Engineer: The target here is the SseB protein N-terminal domain-containing protein, from bacteria. The binder covers a strand with greasy aromatic side chains, a second hydrophobic strand beside it, and a rim of loops and helices carrying several acidic groups. Here are the two chains.

Target sequence: MDVMEVAQVLANAHRAEDPATTAVYLASDPRGSEVRLVEVSASVESTGEVLPFRFRSSPEKGVPLESVVVLLSEDEWRRVQAGELHLPDGWGSPEALRPVV

Starting minibinder, 93 residues: QRRPEVVIEDGVVTLTLANDPDGAVIVLDLTQEEPTVTLLRPSDPGKAKVFPASDLDKLDPDILREVFDPDDPAIFGNEDQIKRILLMLYRAR

Modelled complex:
């Protein structure tokens, strides 16, 4: 699977399990070394911090899934879009994020 | 200053929260008919706690303090994010 197909599998799983997920975006990785996801959830409480975490799986069928995920509240997402809160370095601008679903 | 890491292999989810010998490990075992969560501080395994994954929504900071270093910023300050990640993975199985 290519990177967008991997991101779509992950996003569909997250939306099925968390109906409060309102959006999933694929972020830039200029080196092409990891899948970077920004996930937005209406049920997540704002912390004012952006904390990426590494996510890795090895399914029995298909390509191993590895991603780095930033989980945001809707308010944190709004702050990112307004330039008041920043995604991790190298993730690109919010305008460059690619919707996954 | 290491990112938290979630590893999923063969239905076992391991969340590693620190990068030192007194680290913090949370294991969500989805391989059993009744999935379990283990809270483990490798340097003090006698404090480990195991509970059904169906009780994940009841996980609170006091339970975490019984197992992990109360000064560990990888856990304390991030409890809601840790709990949400575990619930998402449990429900996705």
């Amino acid at each position: 699977m290519d990177v967008m197909e991997v991101a779509q599998v992950l996003a569909n799983a997250h939306r099925a399990e968390d109906p409060a997920t309102t959006a999933v975006y694929l972020a830039s990785d200029p080196r092409g070394s990891e899948v970077r996801l920004v996930e937005v959830s209406a049920s997540v409480e704002s912390t004012g911090e952006v904390l990426p975490f590494r996510f890795r799986s090895s399914p029995e069928k298909g390509v191993p899934l590895e991603s780095v995920v930033v989980l945001l509240s809707e308010d944190e997402w709004r702050r990112v879009q307004a330039g008041e809160l920043h995604l991790p370095d190298g993730w690109g601008s919010p305008e460059a994020l690619r919707p996954v679903v | 200053q290491r990112r938290p890491e979630v590893v999923i292999e063969d239905g076992v989810v391991t969340l590693t929260l620190a990068n030192d010998p007194d680290g913090a490990v949370i294991v969500l075992d989805l391989t059993q008919e009744e999935p379990t969560v283990t809270l483990l501080r490798p340097s003090d395994p006698g404090k480990a706690k195991v509970f059904p994954a169906s009780d994940l929504d009841k996980l609170d900071p006091d339970i975490l303090r019984e197992v992990f270093d109360p000064d560990d910023p990888a856990i304390f300050g991030n409890e809601d994010q840790i709990k949400r990640i575990l619930l998402m993975l449990y429900r996705a199985r």

How does the starting design sit on that surface?

Analyst: Through two elements. Binder strand 1, around Pro4 to Ile8, pairs backbone to backbone with the target strand holding Phe53, Arg54 and Phe55. Binder helix 2, from about Asn78 to Ala92, lies over Phe53, Phe55, Val44 and Leu71 and reaches Glu17 on the target. The structures are computed, and every shift in binding is a prediction, not a measurement.

Engineer: The starting design is the reference, then. Take R84E, on helix 2. Does it raise, lower, or preserve binding to the target?

Analyst: It lowers it, by prediction, so the reference stays. Arg84 lies along the target's Val44 and Leu71, whereas Glu84 has no confidently placed contact. A likely reason is that a shorter, acidic side chain suits that hydrophobic pair poorly.

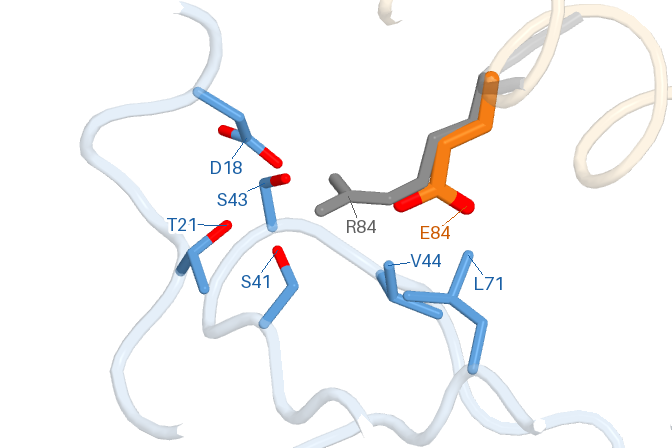
R84E laid onto the earlier design's pose, with the old side chain gray, the new one orange and target residues including Asp18, Val44 and Leu71 blue. In every panel, a dashed line is a polar contact in that particular model; the text goes by what most predictions agree on, which may be fewer bonds.

Engineer: Now a double candidate on the same helix, Q81R/M88R. Stronger binder, weaker binder, or no change?

Analyst: Stronger binder, as predicted, and it becomes the reference. Gln81 only touches the target's Leu51. Arg81 forms a salt bridge with Glu76, hydrogen-bonds to the backbone of Glu45 and Leu71, and packs against Val44 and Phe53. Met88 hardly meets Glu17, while Arg88 pairs with Glu39 and hydrogen-bonds to His14. Positive charge facing target acids probably helps, but the pose also shifts, and the two mutations are not tested apart.

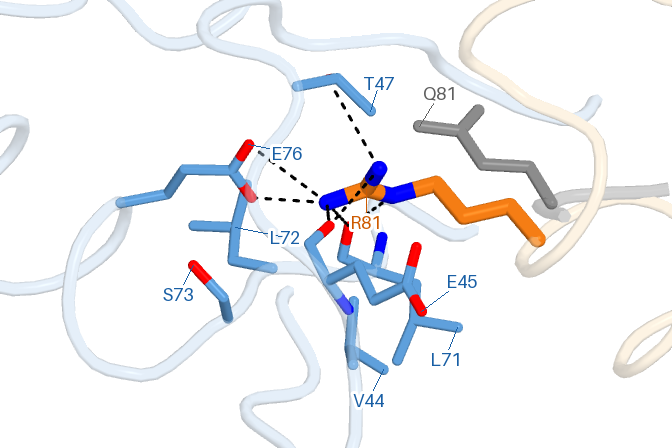
Q81R, with target residues including Val44, Glu45, Leu71 and Glu76.

Engineer: Any binding benefit from R3Q/I85W, one mutation in the loop before strand 1 and one on helix 2?

Analyst: Yes, a predicted benefit, and the pair is carried forward. Arg3 sits near the target's Arg54, like charge beside like. Gln3 is neutral and hydrogen-bonds to Arg54 while still resting on Pro52. Ile85 covers Phe53 and Phe55; Trp85 keeps both and extends to Val69 and Leu71. The larger aromatic surface and the relieved repulsion are both plausible causes, and nothing here separates them.

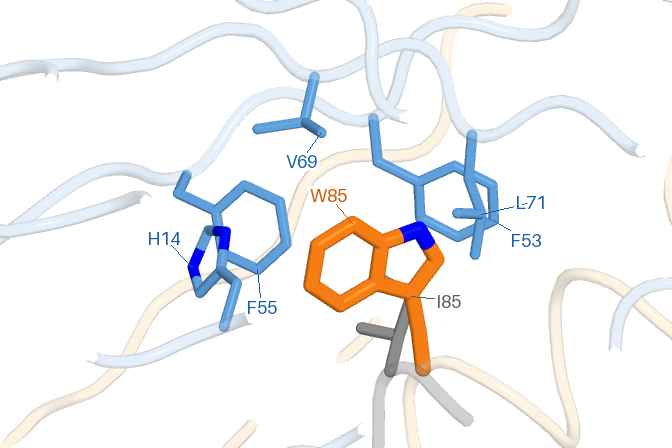
I85W, with target residues His14, Phe53, Phe55, Val69 and Leu71.

Engineer: Back to position 84, with an aromatic this time: R84F. What happens to binding?

Analyst: Predicted binding stays put, and the reference keeps Arg84. In this pose Arg84 packs only on the target's Val44. Phe84 touches Val44, Leu71 and Asp18. The added hydrophobic contact may be offset by giving up a positive charge near Asp18.

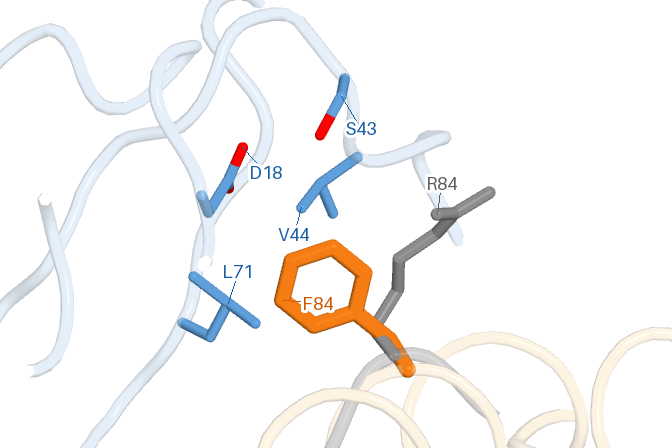
R84F, with target residues Asp18, Ser43, Val44 and Leu71.

Engineer: How is binding affected by R2Q, near the start of the chain?

Analyst: It isn't, really, according to the predictions, and Arg2 stays. Both Arg2 and Gln2 only graze the target's Leu51. With so little contact either way, swapping a charged side chain for a neutral polar one has little to disturb.

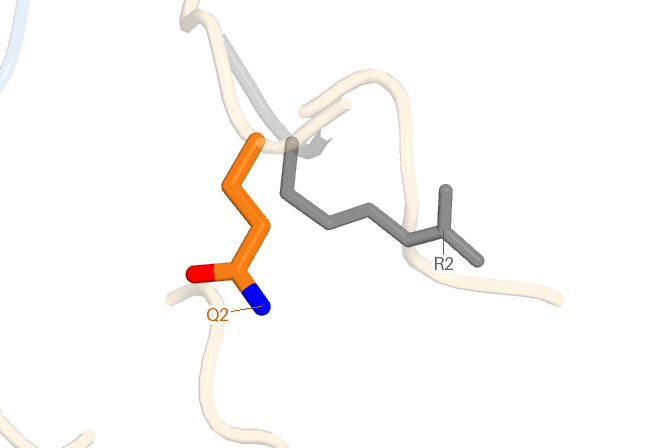
R2Q, where no target residue is close enough to be drawn.

Engineer: Does P4F, in strand 1, raise, lower, or preserve binding?

Analyst: The prediction is that it raises it, and Phe4 joins the reference. Pro4 already packs on the target's Leu51 and Phe53 and shares a backbone hydrogen bond with Arg54. Phe4 keeps all of that and adds a backbone pairing with Pro52. Its larger aromatic side chain probably suits this greasy patch, and proline's ring restricts backbone hydrogen bonding.

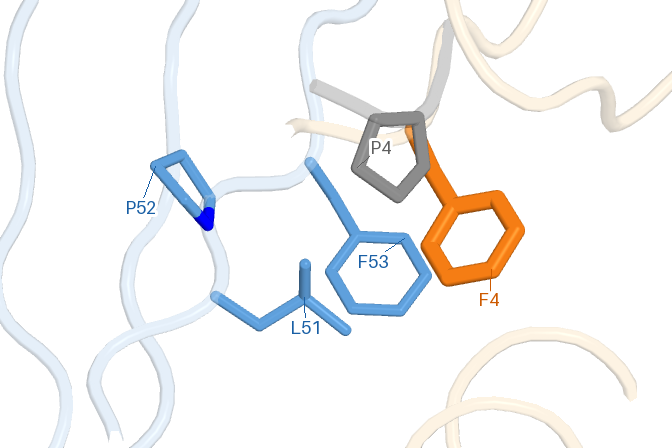
P4F, with target residues Leu51, Pro52 and Phe53.

Engineer: Sort L15M/R88K for me: stronger binder, weaker binder, or no change? One is in strand 2, the other on helix 2.

Analyst: Weaker binder, in the predictions, so neither mutation is kept. Met15 packs on the target's Phe53 just as Leu15 does. At 88, Arg bridges to both Asp18 and Glu39 and hydrogen-bonds to Thr21; Lys holds only the Glu39 bridge and its packing on Glu17. Lysine's smaller charged group may not serve all those partners, though L15M could share the blame.

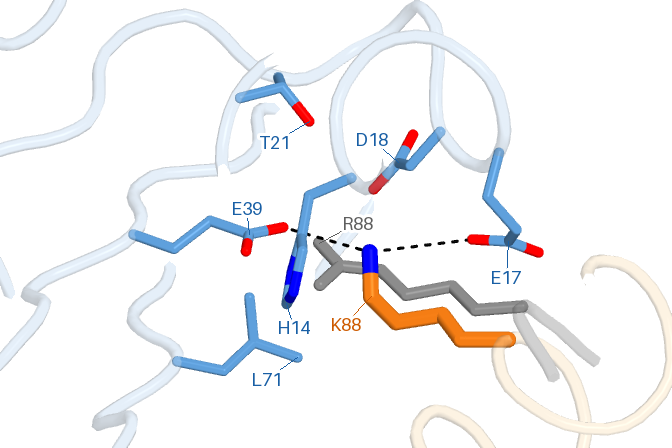
R88K, with target residues including Glu17, Asp18, Thr21 and Glu39.

Engineer: Is there any binding benefit from R84Y?

Analyst: No benefit and no harm, as predicted; the reference is unchanged. Arg84 now has a salt bridge with the target's Asp18, hydrogen bonds to Ser43, and packing on Val44 and Leu71. Tyr84 trades these for hydrogen bonds to Asp18 and Glu39 and keeps the packing on Leu71. A polar aromatic seems to replace one set of contacts with another of similar worth.

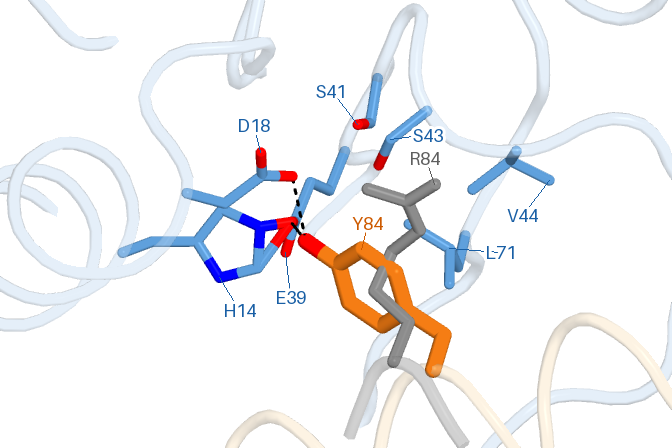
R84Y, with target residues including Asp18, Glu39, Ser43 and Leu71.

Engineer: Say I introduce E5D/R81M, one mutation in strand 1 and one on helix 2. What happens to binding?

Analyst: Binding decreases by a large margin in the predictions, and both are dropped. Glu5 forms a salt bridge with the target's Arg56; the shorter Asp5 loses it and merely brushes Arg54. Arg81 gives up its bridge to Glu76 and its backbone hydrogen bonds, leaving Met81 with packing on Phe53 and Leu71. Lost charge pairing is the likely theme, but the shares of the two mutations are unknown.

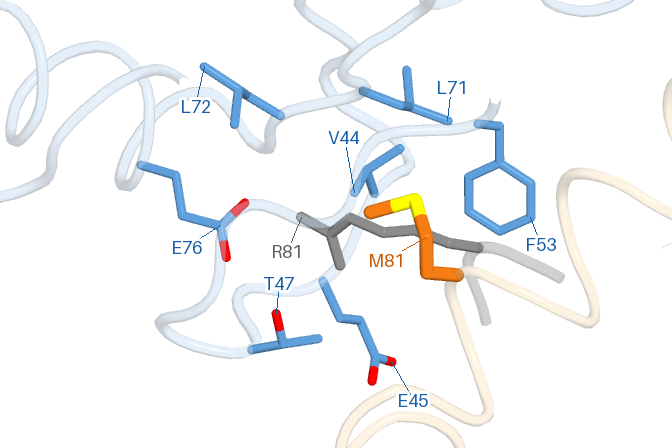
R81M, with target residues including Glu45, Phe53, Leu71 and Glu76.

Engineer: How is binding affected by R2W?

Analyst: Negatively, and the predicted drop is large; Arg2 remains. The direct contacts don't explain it, since Arg2 and Trp2 alike only skim the target's Leu51 and Pro52. Elsewhere, Arg81 and Ile82 lose their packing on Phe53, so a bulky Trp may disturb the fit at a distance.

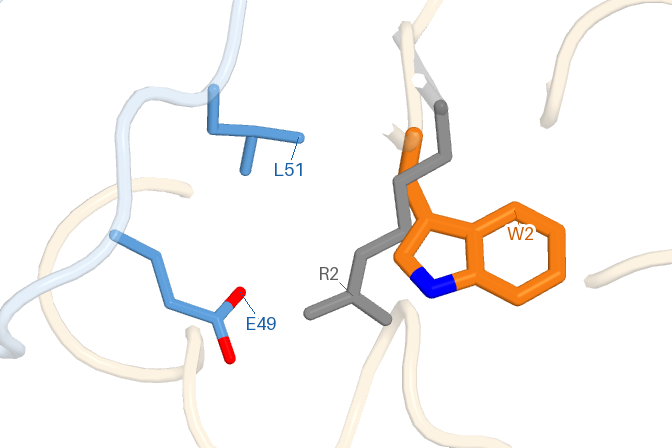
R2W, with target residues Glu49 and Leu51.

Engineer: Toward the end of helix 2, does R91M raise, lower, or preserve binding?

Analyst: It lowers it, on the predictions, so Arg91 stays. Arg91 packs on the target's Glu17 and hydrogen-bonds to its backbone. Met91 has no steady contact, and neighboring Ala92 also loses its touch on Glu17. Methionine has neither the charge nor the hydrogen-bonding group for this acidic spot.

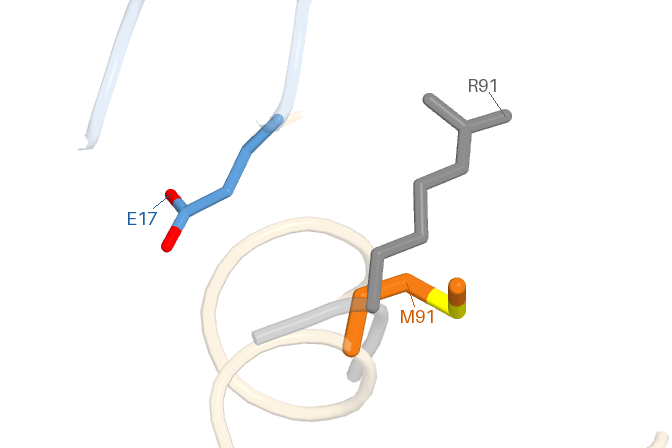
R91M, with target residue Glu17.

Engineer: D80K reverses a charge at the front of the helix. Which bin: stronger binder, weaker binder, or no change?

Analyst: Weaker binder, by prediction, and the reference keeps Asp80. This one looks odd on charge alone: Asp80 sits near the target's Glu45, like beside like, and Lys80 makes a salt bridge there instead. But Asp80 also hydrogen-bonds to Glu45's backbone and packs on Val44, and Lys80 does neither. Those losses may outweigh the new charge pair.

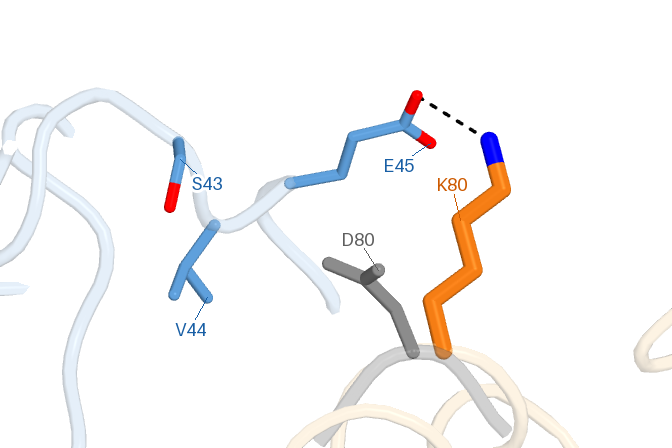
D80K, with target residues Ser43, Val44 and Glu45.

Engineer: And L15I, in strand 2? Any binding benefit?

Analyst: Yes, a predicted benefit, and Ile15 enters the reference. The contact at 15 itself doesn't explain it: Leu15 packs on the target's Phe53, while Ile15 hardly reaches it. Changes appear elsewhere. Ile8 gains a hydrogen bond from its backbone to Ser57 and packing on Pro59, and Arg2 settles on Leu51. Whether those shifts cause the gain is uncertain.

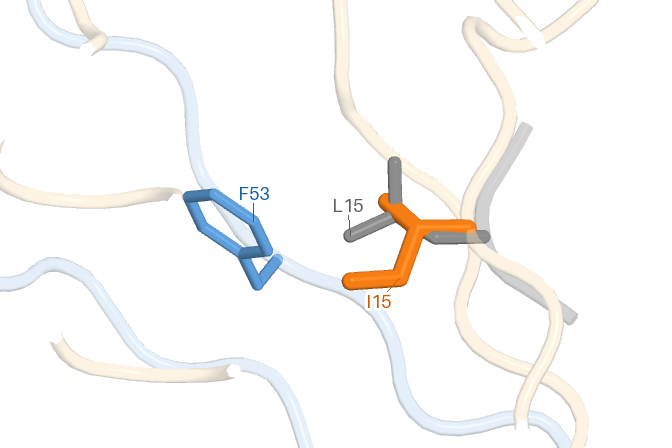
L15I, with target residue Phe53.

Engineer: I'm considering I15A/N78Q, which trims strand 2 and lengthens a side chain on helix 2. What happens to binding?

Analyst: Binding is predicted to decrease sharply, so the reference holds. Ala15 has no steady target contact, where Ile15 had only a faint one. Asn78 hydrogen-bonds to the backbone of the target's Glu49 and Leu51; the longer Gln78 turns to Thr47 instead. Losing that pair of bonds may matter, as may the smaller side chain at 15, and the candidate can't tell them apart.

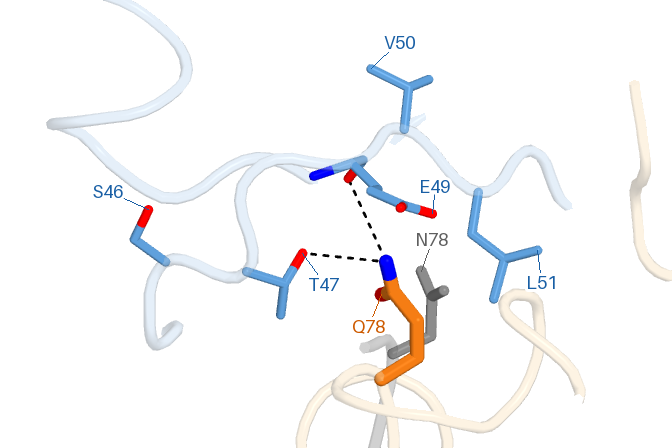
N78Q, with target residues including Thr47, Glu49 and Leu51.

Engineer: How is binding affected by V6L, in the middle of strand 1?

Analyst: Negatively, with a large predicted loss, and Val6 is retained. Its own contacts are no explanation: both side chains pack on the target's Phe53 and Phe55, with the same backbone pairing to Arg54 and Arg56. Nearby, though, Ile8 loses its bond to Ser57 and its packing on Pro59. Perhaps the larger leucine crowds a tight spot.

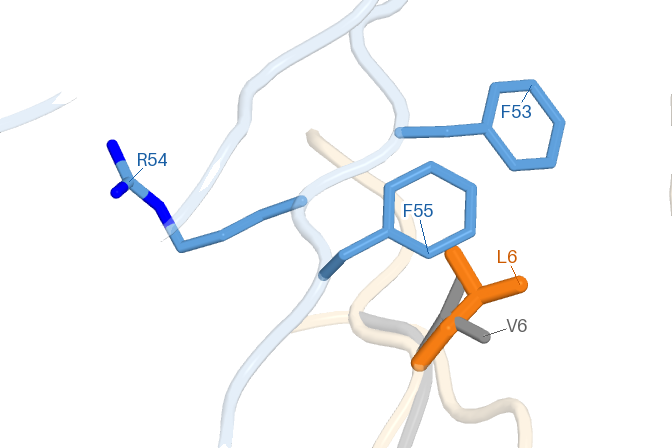
V6L, with target residues Phe53, Arg54 and Phe55.

Engineer: Does I8M/I82M raise, lower, or preserve binding, with one methionine in strand 1 and one on helix 2?

Analyst: It lowers it, and by a lot, in the predictions; neither is kept. Met8 keeps the backbone bond to the target's Ser57 but moves its packing from Pro59 to Phe55. Met82 only grazes Phe53, where Ile82 packs properly. Methionine's longer, unbranched chain may fit less well, at one site or both.

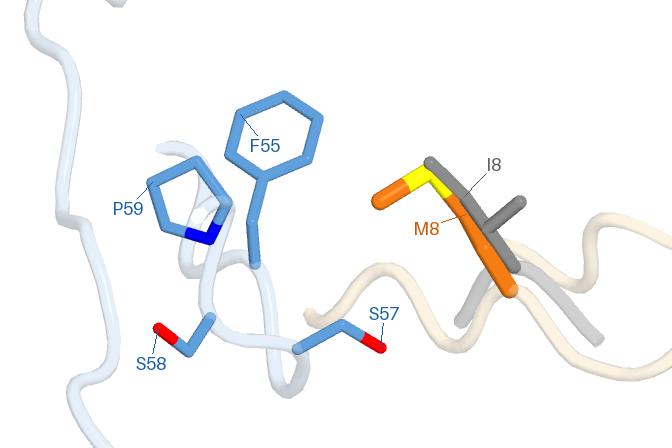
I8M, with target residues Phe55, Ser57, Ser58 and Pro59.

Engineer: So which design stands as the overall best?

Analyst: The reference set by L15I, which also carries R3Q, P4F, Q81R, I85W and M88R. It is predicted to bind far better than the starting design, though whether it really binds is unknown.

Final design: QRQFEVVIEDGVVTITLANDPDGAVIVLDLTQEEPTVTLLRPSDPGKAKVFPASDLDKLDPDILREVFDPDDPAIFGNEDRIKRWLLRLYRAR

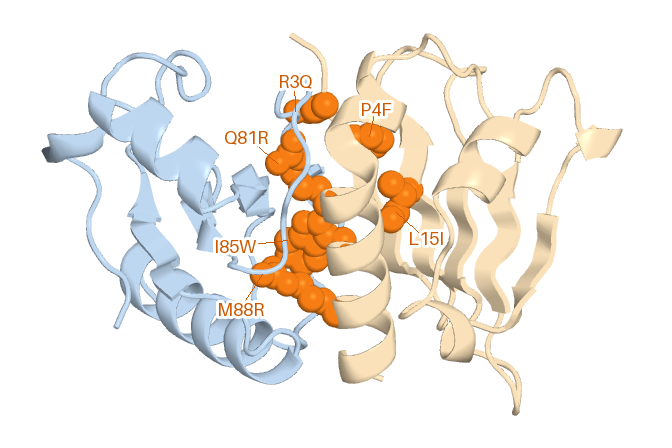
The whole final complex, target pale blue and binder pale orange, with the side chains that differ from the start as orange spheres.

Engineer: What does this target want from a binder?

Analyst: The predictions favor a strand that pairs with the Phe53–Phe55 strand and fills its greasy side: Phe at 4 and Val, not Leu, at 6. On the helix they favor broad aromatic cover from Trp85 over Phe53, Phe55 and Val69, though that gain came together with R3Q.

Around this core, the target's acids call for arginine. Arg91 at Glu17 has the clearest support. Arg81 at Glu76 and Arg88 at Asp18 and Glu39 look valuable too, but were only tested in pairs. Asp80 earns its place through a backbone hydrogen bond, a reminder that matching charges isn't everything. Glu5, Ile8, Asn78 and Ile82 are best left alone, with the same caution about paired tests.

Position 84 tolerates Arg, Phe or Tyr, but not Glu. Position 2 accepts Arg or Gln, while Trp is costly. At 15, Ile is favored over Leu for reasons the contacts don't show. Above all, avoid acid beside Val44 and Leu71, and don't assume that extra bulk means extra binding.